# Mutating a minibinder against an Acidovorax DUF5071 protein

The target is a DUF5071 domain-containing protein from an unclassified Acidovorax.

Target sequence: MIFDQLVALLDKPNDEVWGLIWSDDALAILERHHELLIPEILIAWKQWPMNRQEHLACILGEVGSEDERLLIIELMLAPDPAVRHRAEEALNEHVMTVDIAKRAVPTATGFKF

Starting minibinder, the first baseline: SIEREYTRRKIAKLEDRIARLQRVLRELDEAGDDSAAVTTLKAMLRVRLAQAQEGLAANQAKL

Here is the predicted structure of the unmutated complex.
Amino acid sequence: MIFDQLVALLDKPNDEVWGLIWSDDALAILERHHELLIPEILIAWKQWPMNRQEHLACILGEVGSEDERLLIIELMLAPDPAVRHRAEEALNEHVMTVDIAKRAVPTATGFKF
Amino acid sequence: SIEREYTRRKIAKLEDRIARLQRVLRELDEAGDDSAAVTTLKAMLRVRLAQAQEGLAANQAKL
Repeated sequence: MIFDQLVALLDKPNDEVWGLIWSDDALAILERHHELLIPEILIAWKQWPMNRQEHLACILGEVGSEDERLLIIELMLAPDPAVRHRAEEALNEHVMTVDIAKRAVPTATGFKF
Repeated sequence: SIEREYTRRKIAKLEDRIARLQRVLRELDEAGDDSAAVTTLKAMLRVRLAQAQEGLAANQAKL
């Protein structure tokens, strides 16, 4: 299952190899399958260990969907301060991703994610 | 523009990533550990370094 593949990557140890190798692989899976994965993550993430939550927050921000925005906002309220910090960084990334997708049209002919 | 700002942010992330990859590779080379596990890790890191350098150049070309 693609969800199990993502979780296995998010569960890699929190060291330099995570940041240099496994986070890229996790992000690639998330970007490719986000329409399936993010709704499942929204249901499950509060039961996840803190290491997995922090790694999740590290890879959010580049999808730009409404489900991604909701997930980031929920993680900004997580009990662990490291998770909240990563979620705040993810929100900043998400805003830029959305603005690029809208092409910053002044007349607000918006489109939905 | 927002597109240029996003590109500059990606460049900064890639520069930081390249510097960390180079530092870790240097530390592993200086440690002198010839085990198969460390040799494999160095090989993986070198591939990721080359990819990050290619990504940096591609993003710099957008500016």

Every structure and outcome here is computed, and none rests on a binding measurement.

1. What is the expected effect of R17N+R20Y? Both binder arginines lie in helix 1 against the target's L20, and R17 also forms a salt bridge with target D24 and hydrogen bonds to the backbone of G19 and L20. The pair is expected to diminish binding greatly, and no reliable pose emerges. Losing the charge beside D24 may matter, but this design cannot separate the two mutations.

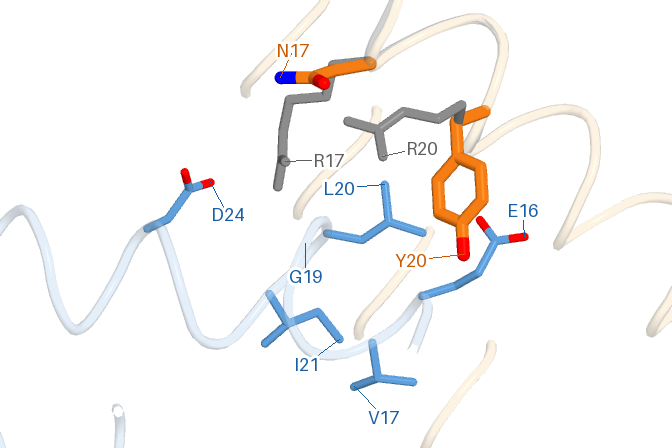
R17N+R20Y laid onto the baseline pose, with old side chains in gray, new ones in orange, and target residues including L20 and D24 in blue. Each close-up shows one of several predicted models, with close polar atoms joined by dashes; a bond that most other predictions lack is treated as absent in the text.

2. Is weaker binding predicted with R48Y? In binder helix 2, R48 packs against the target's I21, hydrogen bonds to its backbone and pairs with D25. Yes, much weaker binding is predicted, and the binder's placement becomes uncertain. Tyrosine can pack, but it probably cannot replace a long, flexible side chain that delivers positive charge to D25.

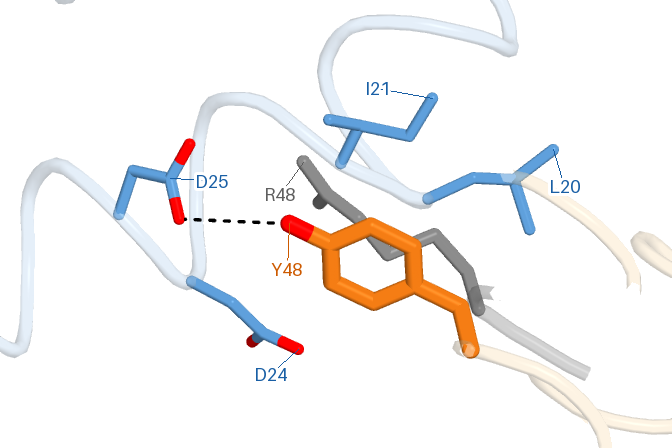
R48Y beside target L20, I21, D24 and D25.

3. Is the target predicted to be bound less tightly after R9E+R48Q? R9, in helix 1, pairs with target E93 and rests on M96, while R48 holds I21 and D25. Yes, far less tightly, the prediction says, with no convincing pose. Glutamate would put like charges together at E93, and glutamine cannot form a salt bridge with D25. Either could be responsible.

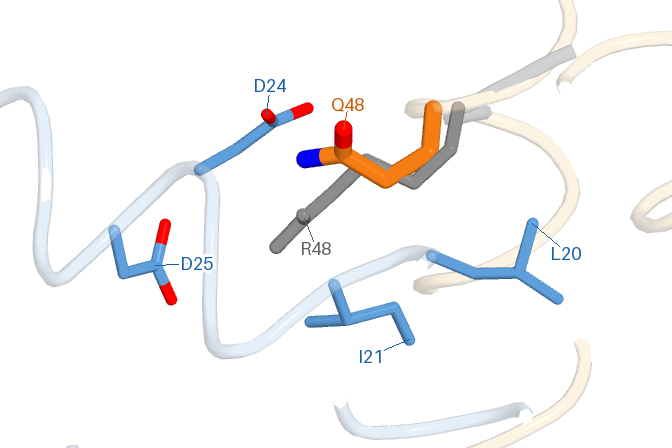
R48Q beside target L20, I21, D24 and D25.

4. Is R9I positive, negative or null for predicted affinity? This time only the arginine touching target E93 and M96 changes. It is predicted to be negative, and the complex has no dependable pose. Isoleucine might suit the greasy M96, but it offers E93 no polar partner, which is the likely cost.

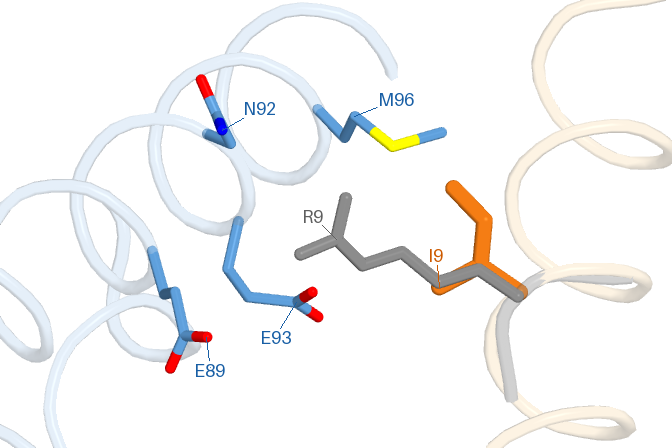
R9I laid onto the baseline pose, near target E89, N92, E93 and M96.

5. Is R17W+R48W expected to harm binding? These arginines pair with the target's D24 and D25, respectively, and hydrogen bond to the nearby backbone. Yes, it is predicted to be very harmful. No trustworthy pose is found. Two bulky, neutral rings presumably make poor partners for neighboring aspartates, though each one's share is unknown.

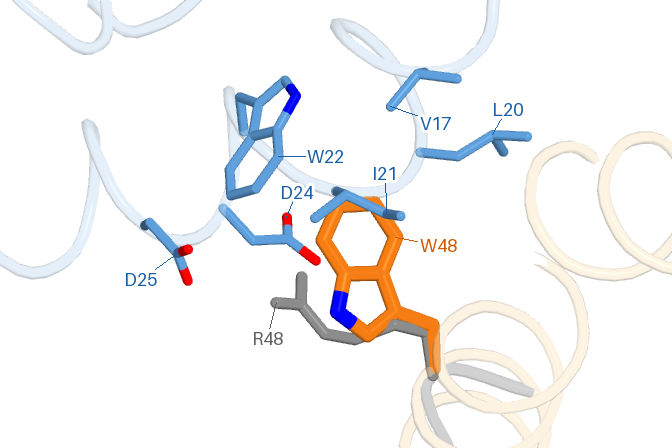
R48W laid onto the baseline pose, near target I21, W22, D24 and D25.

6. What is M44W expected to do to binding? M44, in binder helix 2, nestles against the target's I21 and W22. It is expected to diminish binding sharply, leaving the docking uncertain. Methionine is slim and flexible, and a rigid indole may simply not fit the same space.

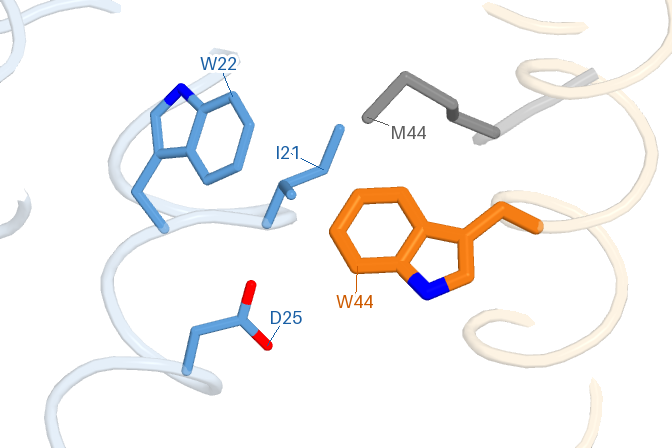
M44W beside target I21, W22 and D25.

7. Is K13Q+L41V expected to bind less well than the baseline? K13, in helix 1, forms a salt bridge with target E93, and L41, in helix 2, touches V17. Yes, far weaker binding is predicted, without a credible pose. One mutation removes a charge and the other shortens a hydrophobic side chain, so the loss could come from either or both.

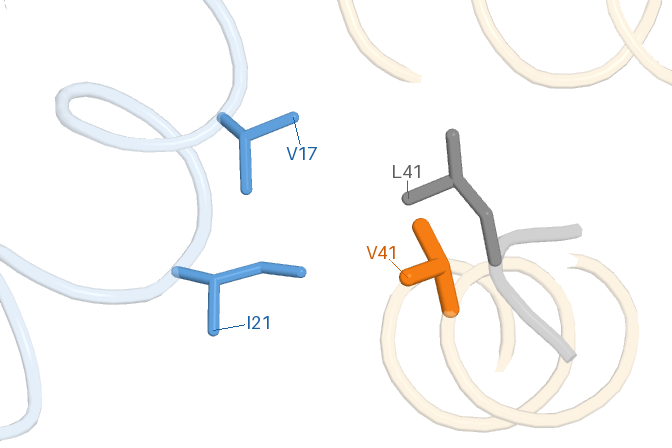
L41V beside target V17 and I21.

8. Will Y6I loosen the binder's modelled hold? Y6, near the start of helix 1, lies across the target's M96 and I100. Yes, the modelled hold is looser, and the pose is unresolved. A compact, branched side chain probably covers this hydrophobic patch less well than tyrosine's flat ring.

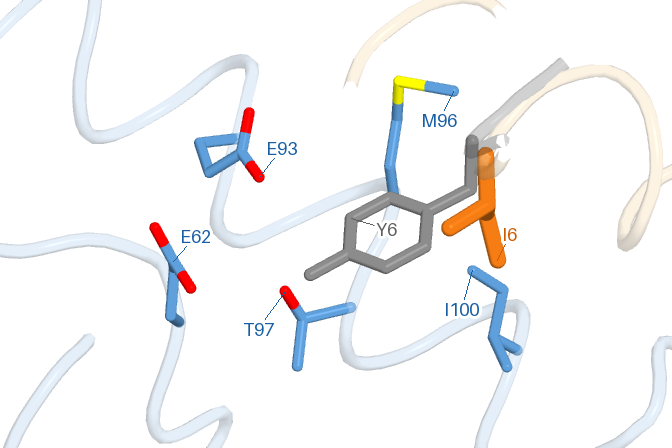
Y6I laid onto the baseline pose, near target E93, M96, T97 and I100.

9. How does Y6W rate for predicted affinity? It replaces the same tyrosine, on target M96 and I100, with a larger ring. The prediction is negative. W6 still touches both residues; elsewhere, binder K13 gains a salt bridge with target E62 and binder R17 loses its hydrogen bond to G19. The larger ring may nudge the helix, but these contacts do not clearly explain the decline.

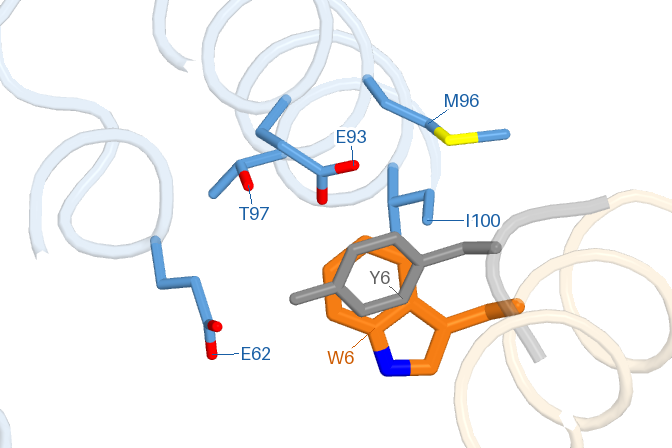
Y6W near target E62, E93, M96, T97 and I100.

10. Is R17N alone likely to be harmful? R17 reaches the target's D24, L20 and the backbone of G19. Yes, it is predicted to do severe harm, and the binder finds no settled position. This mutation is thus enough for a loss like that in design 1, probably because short, neutral asparagine cannot maintain the salt bridge to D24.

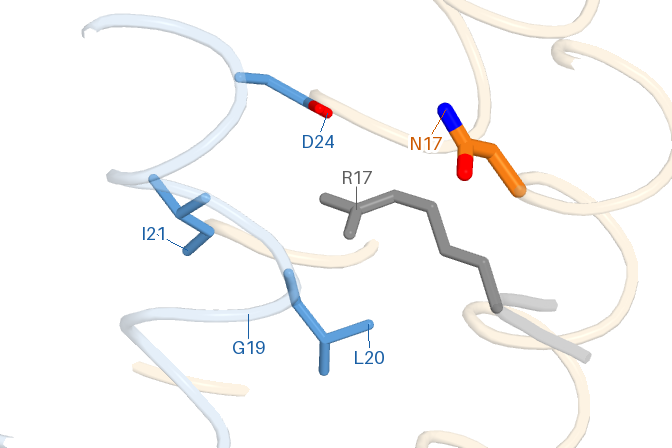
R17N beside target G19, L20, I21 and D24.

11. What effect is expected from E3I+R17K? Binder E3 rests on the target's I100, and R17 engages D24, L20 and G19. The pair is expected to enhance binding, and it becomes the baseline. I3 only grazes I100. K17 keeps the D24 salt bridge without arginine's backbone hydrogen bonds or packing, and binder R20 gains a salt bridge with target E16. Neither mutation can take sole credit, but positive charge seems to be what position 17 needs most.

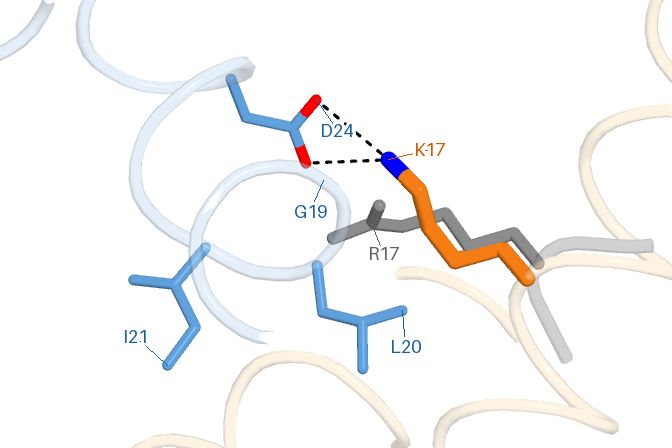
R17K beside target G19, L20, I21 and D24.

12. Is weaker binding predicted for M44G? The methionine being removed sits against target I21 and W22. Yes, a large drop is predicted. G44 makes no lasting contact with the target. Glycine probably leaves a hydrophobic gap, and it may also destabilize helix 2.

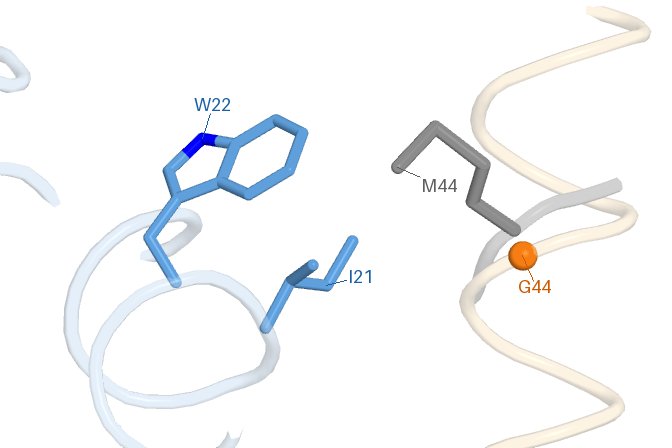
M44G beside target I21 and W22.

13. Is the target expected to be held less tightly after R9H? R9 makes a salt bridge to target E93 and packs against M96. No, it is predicted to be held more tightly, and R9H joins the baseline. H9 hydrogen bonds to E93 and still rests on M96, while binder I3 now packs properly against I100. Unlike isoleucine, histidine offers both a polar group and a packing surface, suggesting that E93 needs a partner here but not a full charge.

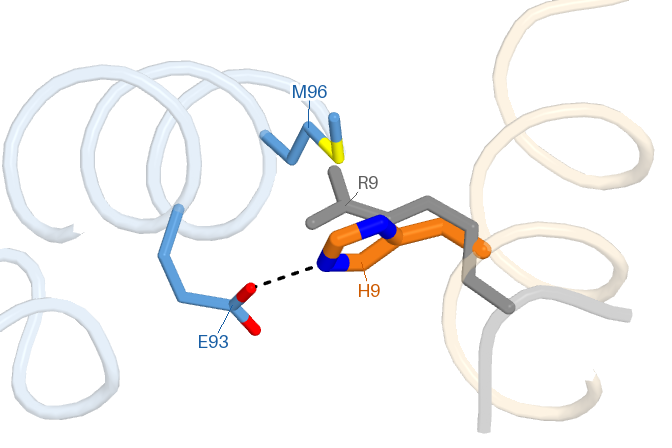
R9H beside target E93 and M96.

14. Is Y6N a gain, a loss or neutral for computed affinity? Y6 spans the target's M96 and I100. It is predicted to be a loss. N6 still reaches I100 but no longer touches M96, so a small polar side chain seems to leave too much of the patch uncovered.

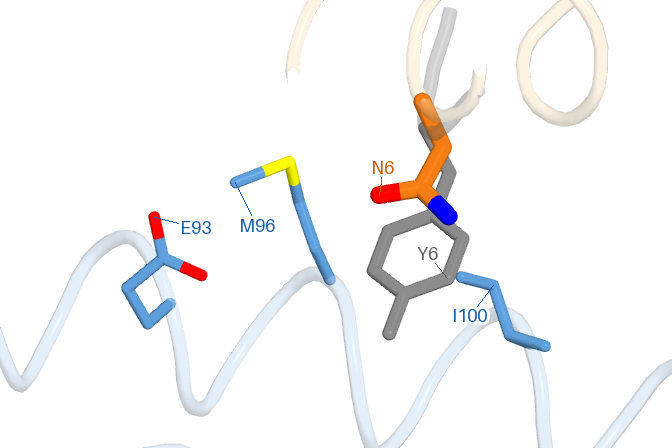
Y6N beside target E93, M96 and I100.

15. Is K17F+R48H expected to hurt binding? K17 pairs with target D24, and R48 pairs with D25 while gripping I21. Yes, it is predicted to hurt badly, and no clear pose is obtained. As in design 5, both aspartates lose their positively charged partners, a plausible cause that cannot be pinned on one mutation.

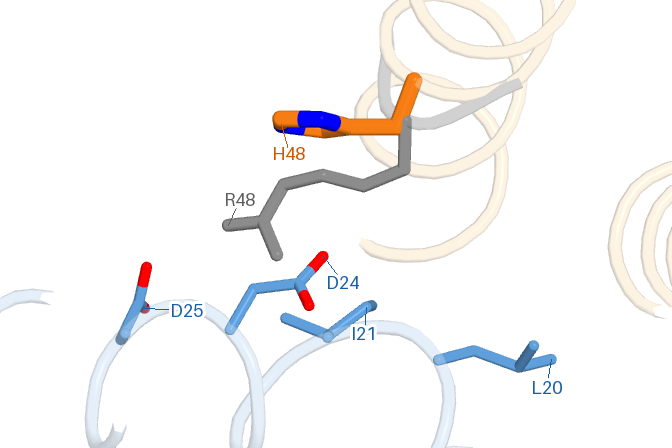
R48H laid onto the baseline pose, near target L20, I21, D24 and D25.

16. What is L21A expected to do? Binder L21, in helix 1, leans on the target's L20. It is expected to improve binding and is carried into the baseline. A21 still touches L20, and no new contacts explain the gain. Perhaps the small, helix-favoring alanine lets the surfaces settle together with less crowding.

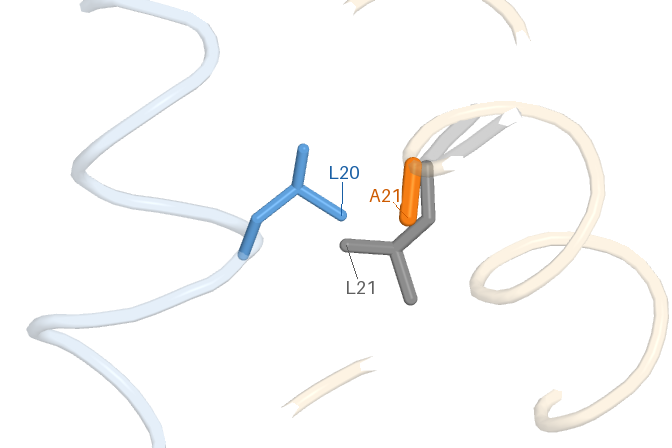
L21A beside target L20.

17. Is V24L predicted to bind less well than the baseline? Binder V24, in helix 1, touches target E16 and L20. No, comparable binding is predicted, so the baseline keeps valine. L24 only brushes E16, V17 and L20, while binder H9 picks up packing against E93. The longer side chain apparently finds no snug place to sit.

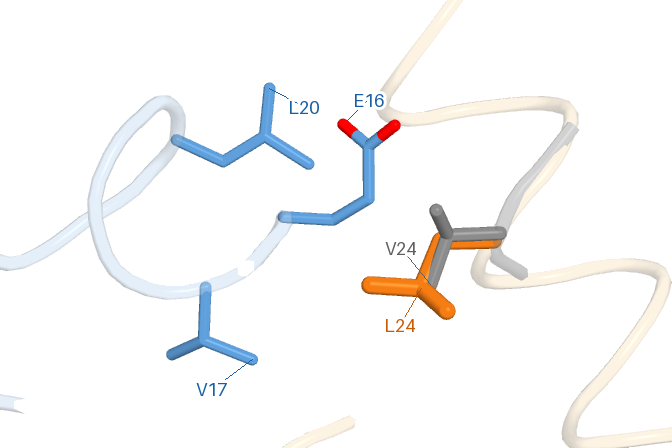
V24L beside target E16, V17 and L20.

18. Will the modelled binding be less tight after Y6W+A21L? Y6 covers target M96 and I100, and A21 touches L20. Yes, the computed binding is much less tight. W6 and L21 keep those contacts, binder R20 gains packing on L20, and binder V24 loses touch with E16. Tryptophan was unfavorable in design 9 and leucine undoes design 16, so both probably contribute.

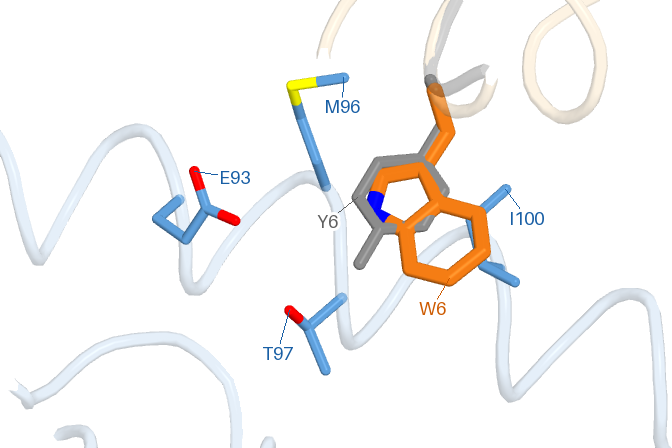
Y6W beside target E93, M96, T97 and I100.

19. Does M44F rate as positive, negative or null for predicted affinity? M44 contacts both I21 and W22 on the target. It is predicted to be strongly negative. F44 touches only I21, and binder V24 loses its packing on target L20. As with tryptophan, a stiff ring seems unable to follow the surface the way methionine does.

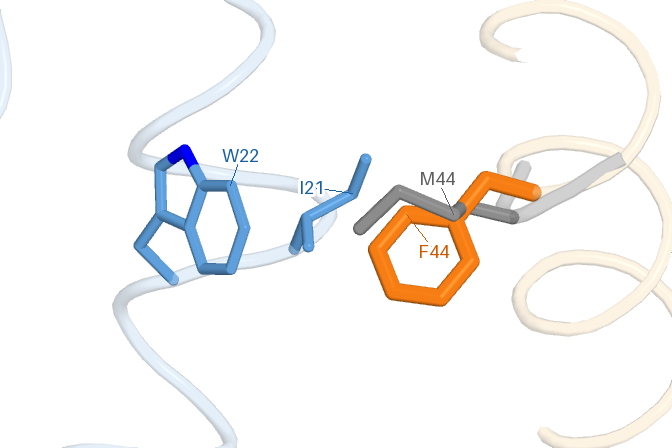
M44F beside target I21 and W22.

The best overall is design 16, which carries E3I+R9H+R17K+L21A. It is predicted to bind far better than the starting minibinder, with a confidently modelled interface.

Final sequence: SIIREYTRHKIAKLEDKIARAQRVLRELDEAGDDSAAVTTLKAMLRVRLAQAQEGLAANQAKL

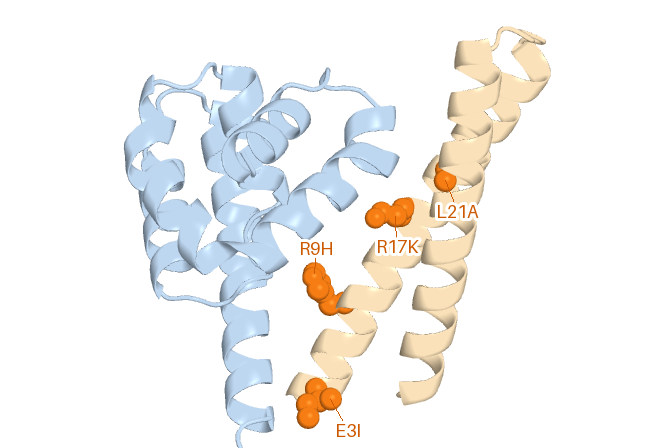
The final complex, with the target in pale blue, the binder in pale orange and the mutated side chains as orange spheres.

So what does this target want from a binder? Around its D24 and D25, the predictions favor long, positive side chains: lysine or arginine at binder position 17, and arginine at 48. Next door, the target's hydrophobic V17, L20, I21 and W22 meet binder L41, M44 and L45. Here the predictions favor flexible methionine at 44 and small alanine at 21, with no benefit from enlarging V24. Binder R20 and R23 pair with target E16, though neither was tested alone.

At the other patch, the predictions favor tyrosine at binder position 6 to cover target M96 and I100, and histidine at 9 to hydrogen bond with E93. Binder K13 pairs with E62 and E93, and I3 rests on I100 and R103, but their separate contributions are unknown. The changes to avoid, as modelled, are removing the charge at 17 or 48, putting a purely hydrophobic residue at 9, swapping Y6 for something larger or smaller, and placing a ring or a glycine at 44.